The binding site on this bacterial HIT domain-containing protein posed a problem of mixed chemistry. Acidic side chains lay among arginines, exposed backbone and small hydrophobic patches, so a binder had to cover nonpolar surface without stranding polar groups away from water.

Target sequence: MPSVYTRIINGELPGRIVYSDEDTVALLTIAPIRPGHTLVVPRVEIDRWIDLPDDVQSALWLAAAKVGRAIDKAFQPRRVAVIVGGLEVPHTHVHLVPIDNEKQITFAAADHDPDPAALDEAAERIRAALS

Starting nanobody (VHH) sequence: QVQLQESGGGLVQAGGSLRLSCAASGRISSFINVGWYRQAPGKERELVATIFKKGYTNYADSVRGRFTIARDNAKNTVYLQMNSLNPEDTAVYYCNAQGLPDAPKPTVQYWGQGTQVTVSS

Structure prediction before any mutation:
Amino acid sequence: MPSVYTRIINGELPGRIVYSDEDTVALLTIAPIRPGHTLVVPRVEIDRWIDLPDDVQSALWLAAAKVGRAIDKAFQPRRVAVIVGGLEVPHTHVHLVPIDNEKQITFAAADHDPDPAALDEAAERIRAALS
Amino acid sequence: QVQLQESGGGLVQAGGSLRLSCAASGRISSFINVGWYRQAPGKERELVATIFKKGYTNYADSVRGRFTIARDNAKNTVYLQMNSLNPEDTAVYYCNAQGLPDAPKPTVQYWGQGTQVTVSS
Repeated sequence: MPSVYTRIINGELPGRIVYSDEDTVALLTIAPIRPGHTLVVPRVEIDRWIDLPDDVQSALWLAAAKVGRAIDKAFQPRRVAVIVGGLEVPHTHVHLVPIDNEKQITFAAADHDPDPAALDEAAERIRAALS
Repeated sequence: QVQLQESGGGLVQAGGSLRLSCAASGRISSFINVGWYRQAPGKERELVATIFKKGYTNYADSVRGRFTIARDNAKNTVYLQMNSLNPEDTAVYYCNAQGLPDAPKPTVQYWGQGTQVTVSS
């Protein structure tokens, strides 16, 4: 079965896509740890990031860096943290989280009932920083 | 405008094999991926197999090990080799191609008309 990320990428499910190239898509999470929390996802559906072929690896991390710089510009955090866990969705996804302290690097801090308008605004800010 | 034309469907006995073809009017190597979806009566359309520009493939769990997707860029055609067929594989099979969008939005999708595959017991 296609992952939830593949379904969003294909337009079968709603999502806030902020970046797209031949190999990689970035979209906002619906459970942000912080405003601007973004997922960078390879189009090829492979479970573990360490199993990605080298050219997919390169494309993924270069796209993550590009999106990370846009998040940095848009939200001006002290850092853009990178988290890769991936136990719940068997499709590699790189979490980019704008943080101001290390205690924010935890999924326990995720907001599971975010304001949709705040997500829309965050997406627009990231898209604007990428253009 | 991209047009996709499926062929190779038909009636086959369980345990048998069938090979589907999808001919494209556009250059098939220019798409992000090309693949096959299927829809059985009363069910939602589901992914069967895809092949990406760089040659990587994804398969639905239900067909892994039995179906093989292949692309022939020179013939501008994508194939689905279907082995060890069972009645649950009965469906209309659709060719699908995905192009890169010009903005951060879902992939541009092109669909064929479908070809019926019926697997009898």

All structures were computed, and each outcome came from comparing modelled interfaces rather than from measurement. Residues were numbered sequentially along each chain, not by an antibody scheme.

In the starting design, the first lead, the binding loop CDR2 faced target E22, D23 and the surface around V44 and D55. CDR1 touched target R43, while CDR3 ran past target I9 to G11 and I17 to E22.

## Trial 1: positions 53, 54 and 58

The CDR2 mutations K53M, K54V and N58K gave a far poorer predicted binder. The original lysines had formed salt bridges with target E22 and D23, and N58 had hydrogen-bonded to the target E45 backbone. The variant could not be placed reliably, possibly because it had lost this charge pairing.

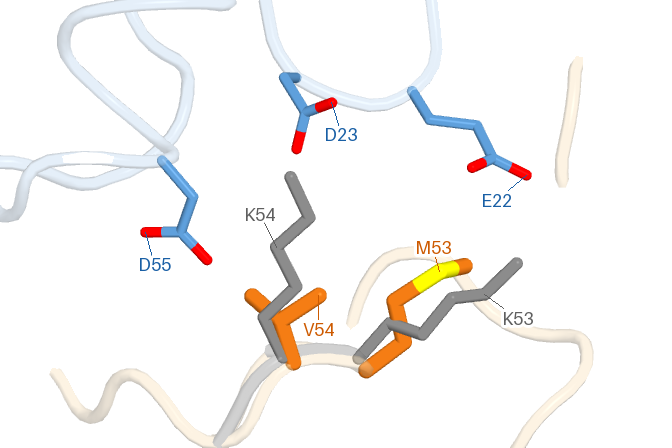
K54V and K53M, laid onto the earlier pose near target E22, D23 and D55, with old side chains gray, new ones orange and target residues blue. Each close-up shows one of several predicted models, with close polar atoms joined by dashes; only those that persist from model to model count as bonds in the text.

## Trial 2: positions 32, 100 and 107

I32V in CDR1, with L100N and T107P in CDR3, was predicted to improve binding, and the variant became the current lead. The pose shifted, moving residue 32 from target R43 to E22. Residue 100 stopped packing against target D21 and E22, and proline, which cannot donate hydrogen bonds, gave up those of T107 to target I9 and R43. Binder K54 and P101 gained packing, but the contacts did not readily explain the improvement.

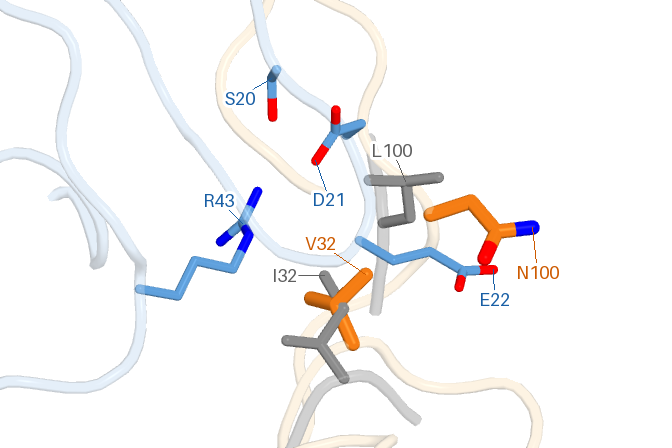
I32V and L100N beside target S20, D21, E22 and R43.

## Trial 3: positions 98 and 103

With Q98M and A103K in CDR3, the design outperformed the current lead in silico and replaced it. Methionine lay against target N10, where glutamine had made a hydrogen bond. A103 had rested on target Y19 and S20, whereas lysine only grazed S20. A new salt bridge between binder E44 and target R7 may have contributed.

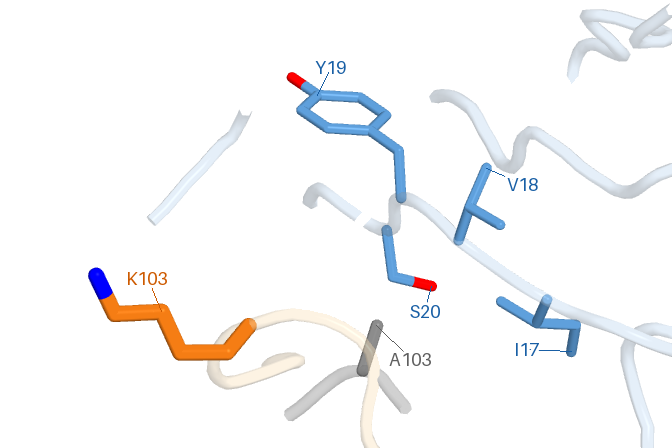
A103K beside target I17, V18, Y19 and S20.

## Trial 4: positions 98, 101 and 103

M98K, P101V and K103R in CDR3 were predicted to impair binding severely. K98 still lay against target N10, residue 101 exchanged packing on target S20 and D21 for a backbone hydrogen bond to S20, and R103 found no lasting partner. The salt bridge to target R7 also disappeared. Partly burying a charge at position 98 may have been costly.

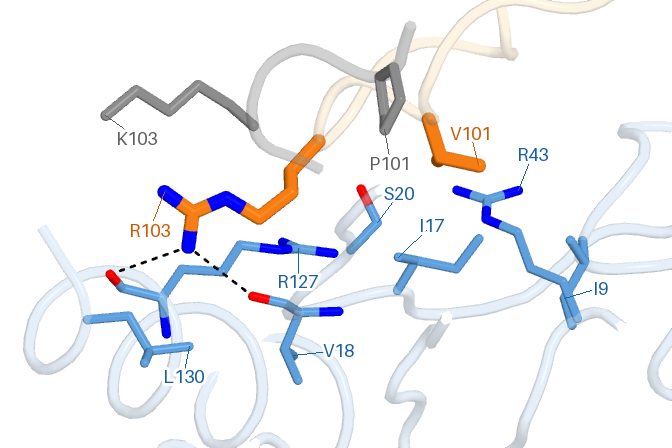
P101V and K103R, with the old binder laid onto the new pose, near target I17, V18, S20 and L130.

## Trial 5: positions 33, 99 and 104

N33G in CDR1, with G99E and P104F in CDR3, produced a better predicted binder, and all three were carried forward. Neither G33 nor E99 made steady contact with the target. Phenylalanine kept proline's contacts with target V18 and R127 and also reached L130, suggesting fuller coverage of this hydrophobic patch. Binder K54 and N58 gained contacts too, and no single mutation could be credited.

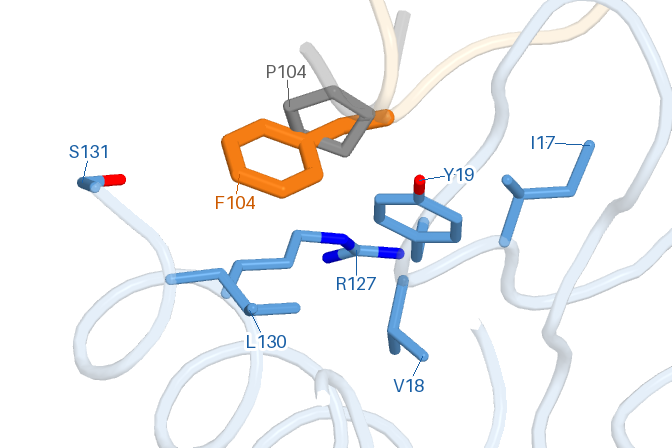
P104F among target V18, R127 and L130.

## Trial 6: positions 52 and 58

The CDR2 pair F52W and N58S underperformed greatly in silico. Tryptophan covered target R43 and V44 as phenylalanine had. N58, however, had hydrogen-bonded to the backbone of target R43 and E45, and serine, probably too short to do so, merely brushed V44 and E45.

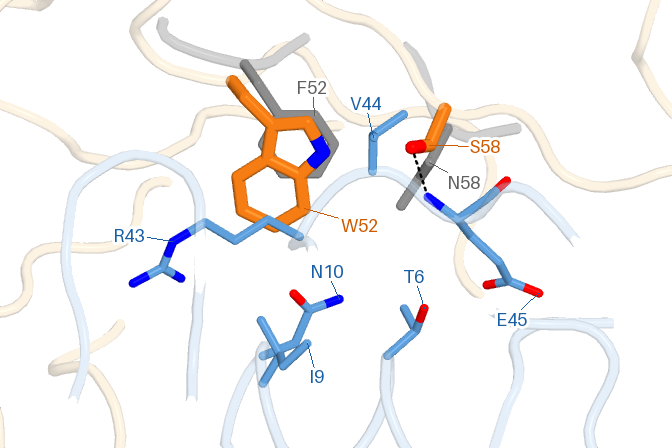
N58S and F52W beside target R43, V44 and E45.

## Trial 7: positions 54 and 56

K54R and Y56W in CDR2 left predicted binding essentially unchanged and were not retained. Arginine kept the salt bridge to target D23 but not to E22. Tryptophan reproduced tyrosine's packing on target V44, P53, D55 and V56 and its hydrogen bond to D55, suggesting that either aromatic donor suited this surface.

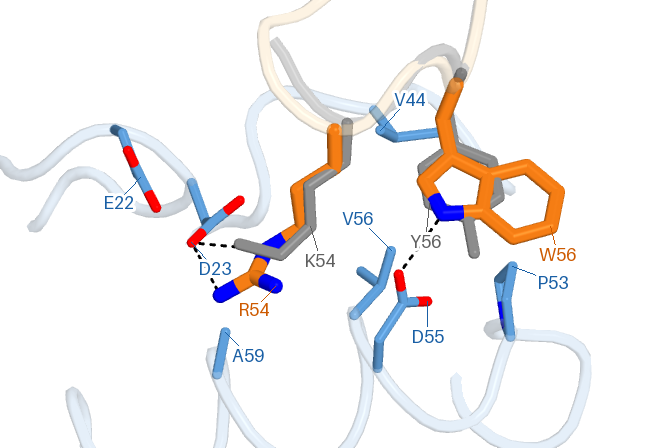
Y56W and K54R near target E22, D23, V44, P53, D55 and V56.

## Trial 8: positions 98 and 104

Introducing M98R and F104L into CDR3 yielded a much poorer predicted binder. No dependable pose emerged. A charge beside target N10, or loss of the ring against target V18, R127 and L130, could have been responsible.

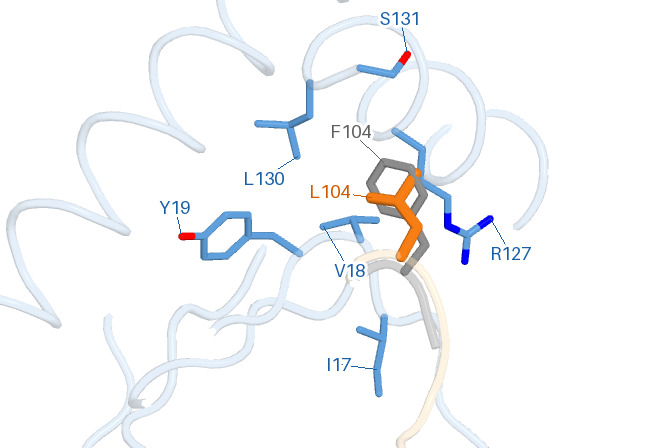
F104L near target V18, R127 and L130.

## Trial 9: positions 100, 104 and 107

N100I, F104D and P107A in CDR3 strongly impaired predicted binding. In the current lead, N100 hydrogen-bonded to target S20 and P107 rested on target N10; isoleucine offered only packing, and alanine only glancing contact. D104 formed a salt bridge with target R127 but lost L130, so the ion pair apparently could not offset the combined losses.

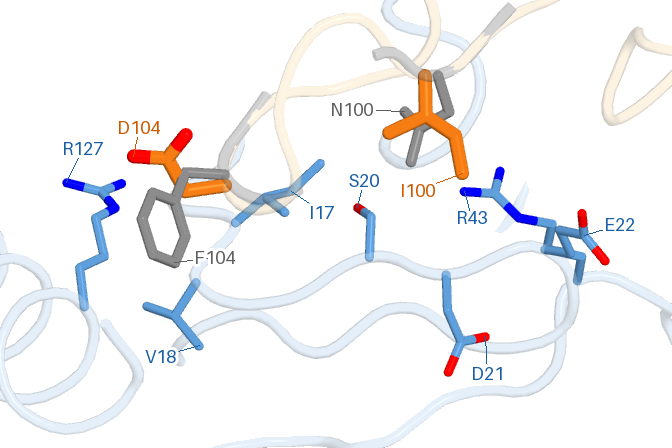
F104D and N100I near target V18, S20, D21 and R127.

## Trial 10: positions 32 and 104

The variant with V32Y in CDR1 and F104N in CDR3 underperformed by a wide margin in silico. Tyrosine preserved valine's packing and added a hydrogen bond to target R43. Asparagine retained target R127 but left V18 and L130, consistent with a small polar group covering that patch poorly.

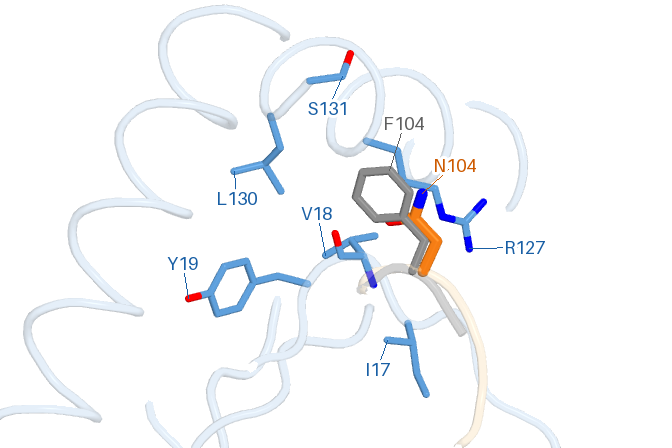
F104N beside target V18, R127 and L130.

## Trial 11: positions 56, 104 and 105

Y56T in CDR2, together with F104I and K105I in CDR3, made a far poorer predicted binder. Its placement was uncertain. K105 had only skimmed target I17 and S20, so removal of the two well-packed aromatic rings seemed the likelier cause.

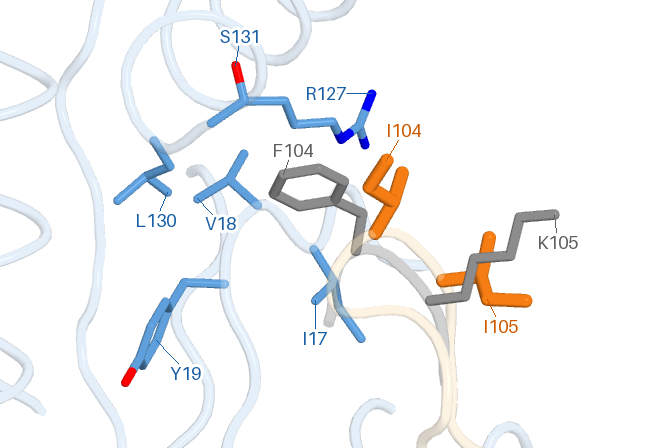
F104I and K105I near target I17, V18, R127 and L130.

## Trial 12: positions 52, 56 and 103

F52L and Y56N in CDR2, with K103E in CDR3, were predicted to impair binding sharply. No reliable pose was found. Both lost rings had covered target V44, and K103 had by then formed hydrogen bonds to target S20 and the L130 backbone. Reduced packing and an added acid near an acidic surface were both plausible penalties.

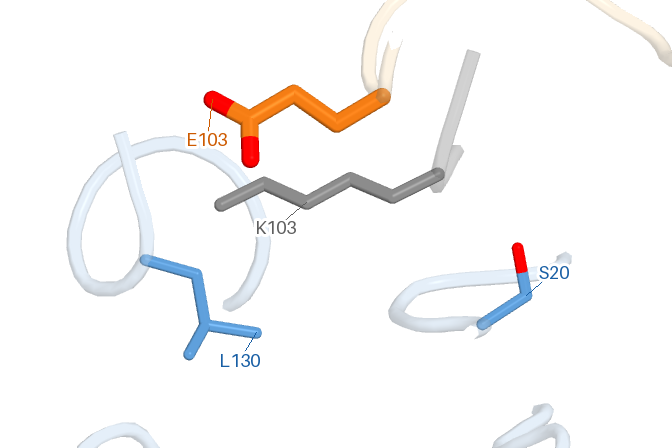
K103E, laid onto the earlier pose, beside target S20 and L130.

## Trial 13: positions 58, 100 and 103

Combining N58D in CDR2 with N100D and K103L in CDR3 gave a much poorer predicted binder. The complex could not be modelled with confidence. Unlike asparagine, aspartate has no side-chain hydrogen-bond donor, which may have disrupted the links to target S20 and the backbone of R43 and E45.

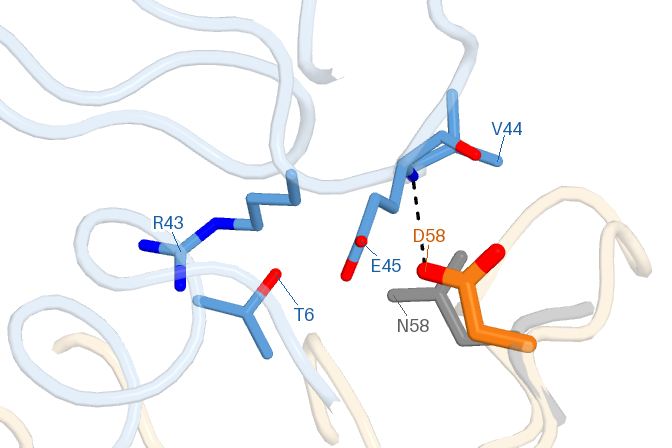
N58D near target T6, R43, V44 and E45.

## Trial 14: positions 56, 100 and 109

Y56L in CDR2, with N100W and Q109S in CDR3, underperformed in silico. W100 traded the hydrogen bond to target S20 for broad packing on I9, I17, S20, V25 and R43. Leucine, however, scarcely reached target V56, and serine lost the hydrogen bond to the target N10 backbone. These losses presumably outweighed the new packing.

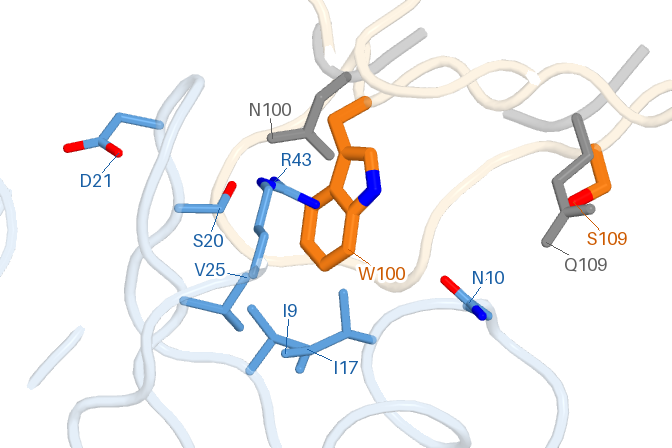
N100W and Q109S among target I9, N10, I17, S20, V25 and R43.

## Trial 15: positions 100 and 107

The CDR3 mutations N100E and P107E were predicted to impair binding greatly. E107 formed a salt bridge with target R43, but E100 lost the hydrogen bond to target S20 and lay against D21, where like charges probably repelled.

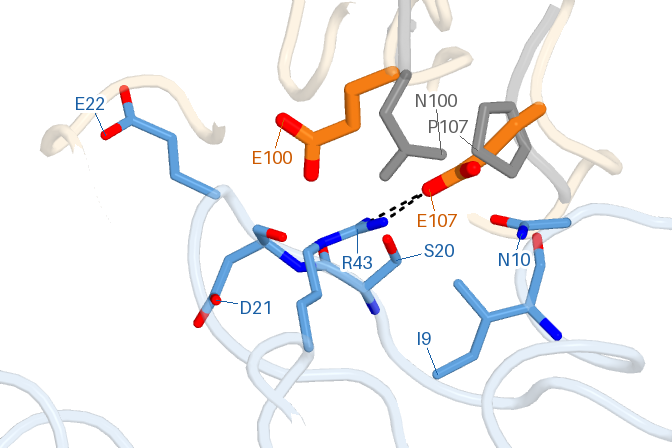
P107E and N100E near target N10, S20, D21 and R43.

## Trial 16: positions 52, 104 and 106

With F52E in CDR2 and F104K and P106E in CDR3, the design underperformed severely in silico. It had no trustworthy pose. Each mutation put a charge where a nonpolar residue had packed, including P106 on target G11 and I17, and burying those charges was probably unfavorable.

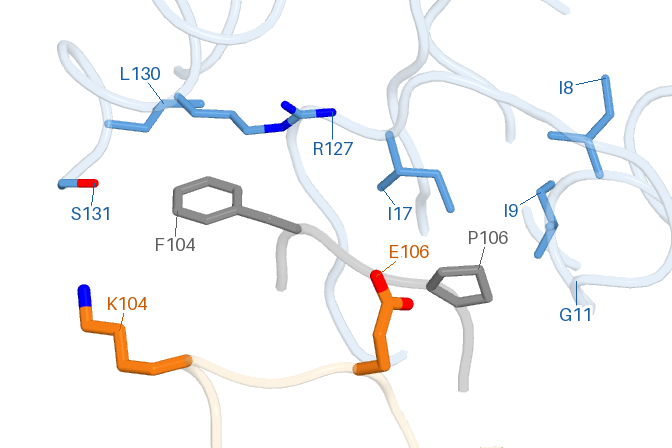
F104K and P106E, laid onto the earlier pose, near target G11, I17, V18, R127 and L130.

## Trial 17: positions 52, 58 and 106

F52V and N58E in CDR2, with P106Y in CDR3, resulted in a far poorer predicted binder. Its contacts could not be assigned reliably. Less coverage of target V44, loss of the amide at position 58 and a bulky replacement for the rigid proline were all possible causes.

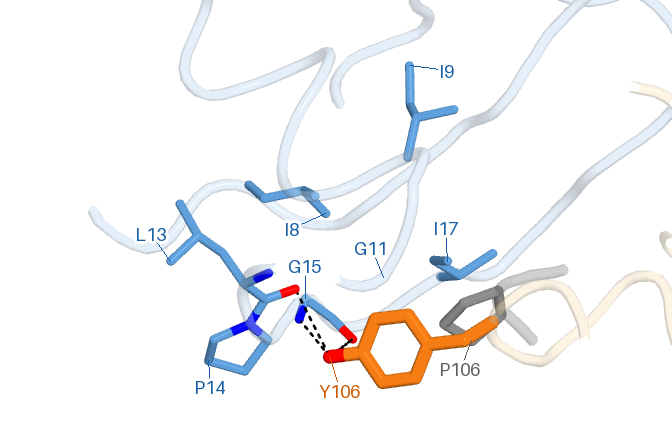
P106Y near target I8, I9, G11 and I17.

## The resulting design

The best design was that of trial 5, a far better predicted binder than the start, with a confidently modelled interface. It carried I32V, N33G, Q98M, G99E, L100N, A103K, P104F and T107P.

Final sequence: QVQLQESGGGLVQAGGSLRLSCAASGRISSFVGVGWYRQAPGKERELVATIFKKGYTNYADSVRGRFTIARDNAKNTVYLQMNSLNPEDTAVYYCNAMENPDKFKPPVQYWGQGTQVTVSS

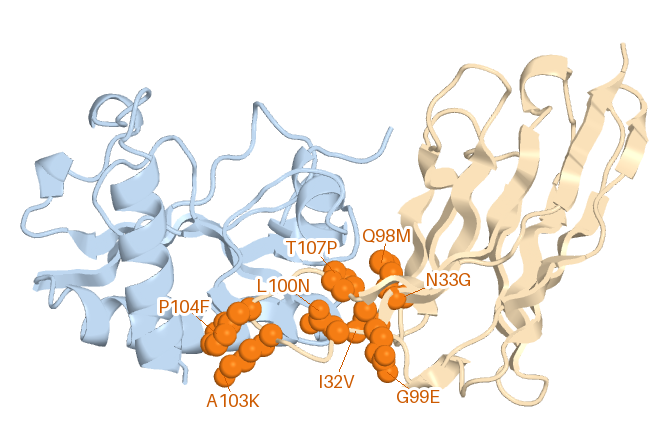
The whole final complex, with the target pale blue, the binder pale orange and side chains that differ from the start as orange spheres.

Because mutations were always combined, preferences at single positions remained inferences. The predictions favored three aromatic anchors on the binder: F52 on target R43 and V44, tyrosine or tryptophan at position 56 beside target P53, D55 and V56, and F104 across target V18, R127 and L130. Around these, they favored basic residues at positions 53 and 54 facing target E22 and D23, and neutral amides at 58, 100 and 109 for hydrogen bonding. Binder M98, P106 and P107 supplied uncharged packing near target N10, G11 and I17, while K103 linked target S20 and L130.

The predictions disfavored designs that replaced the aromatic anchors with aliphatic or polar residues, placed a positive charge at binder position 98, or put acids at 58 or 100. New salt bridges to target R43 or R127 did not rescue designs that had given up existing packing and hydrogen bonds.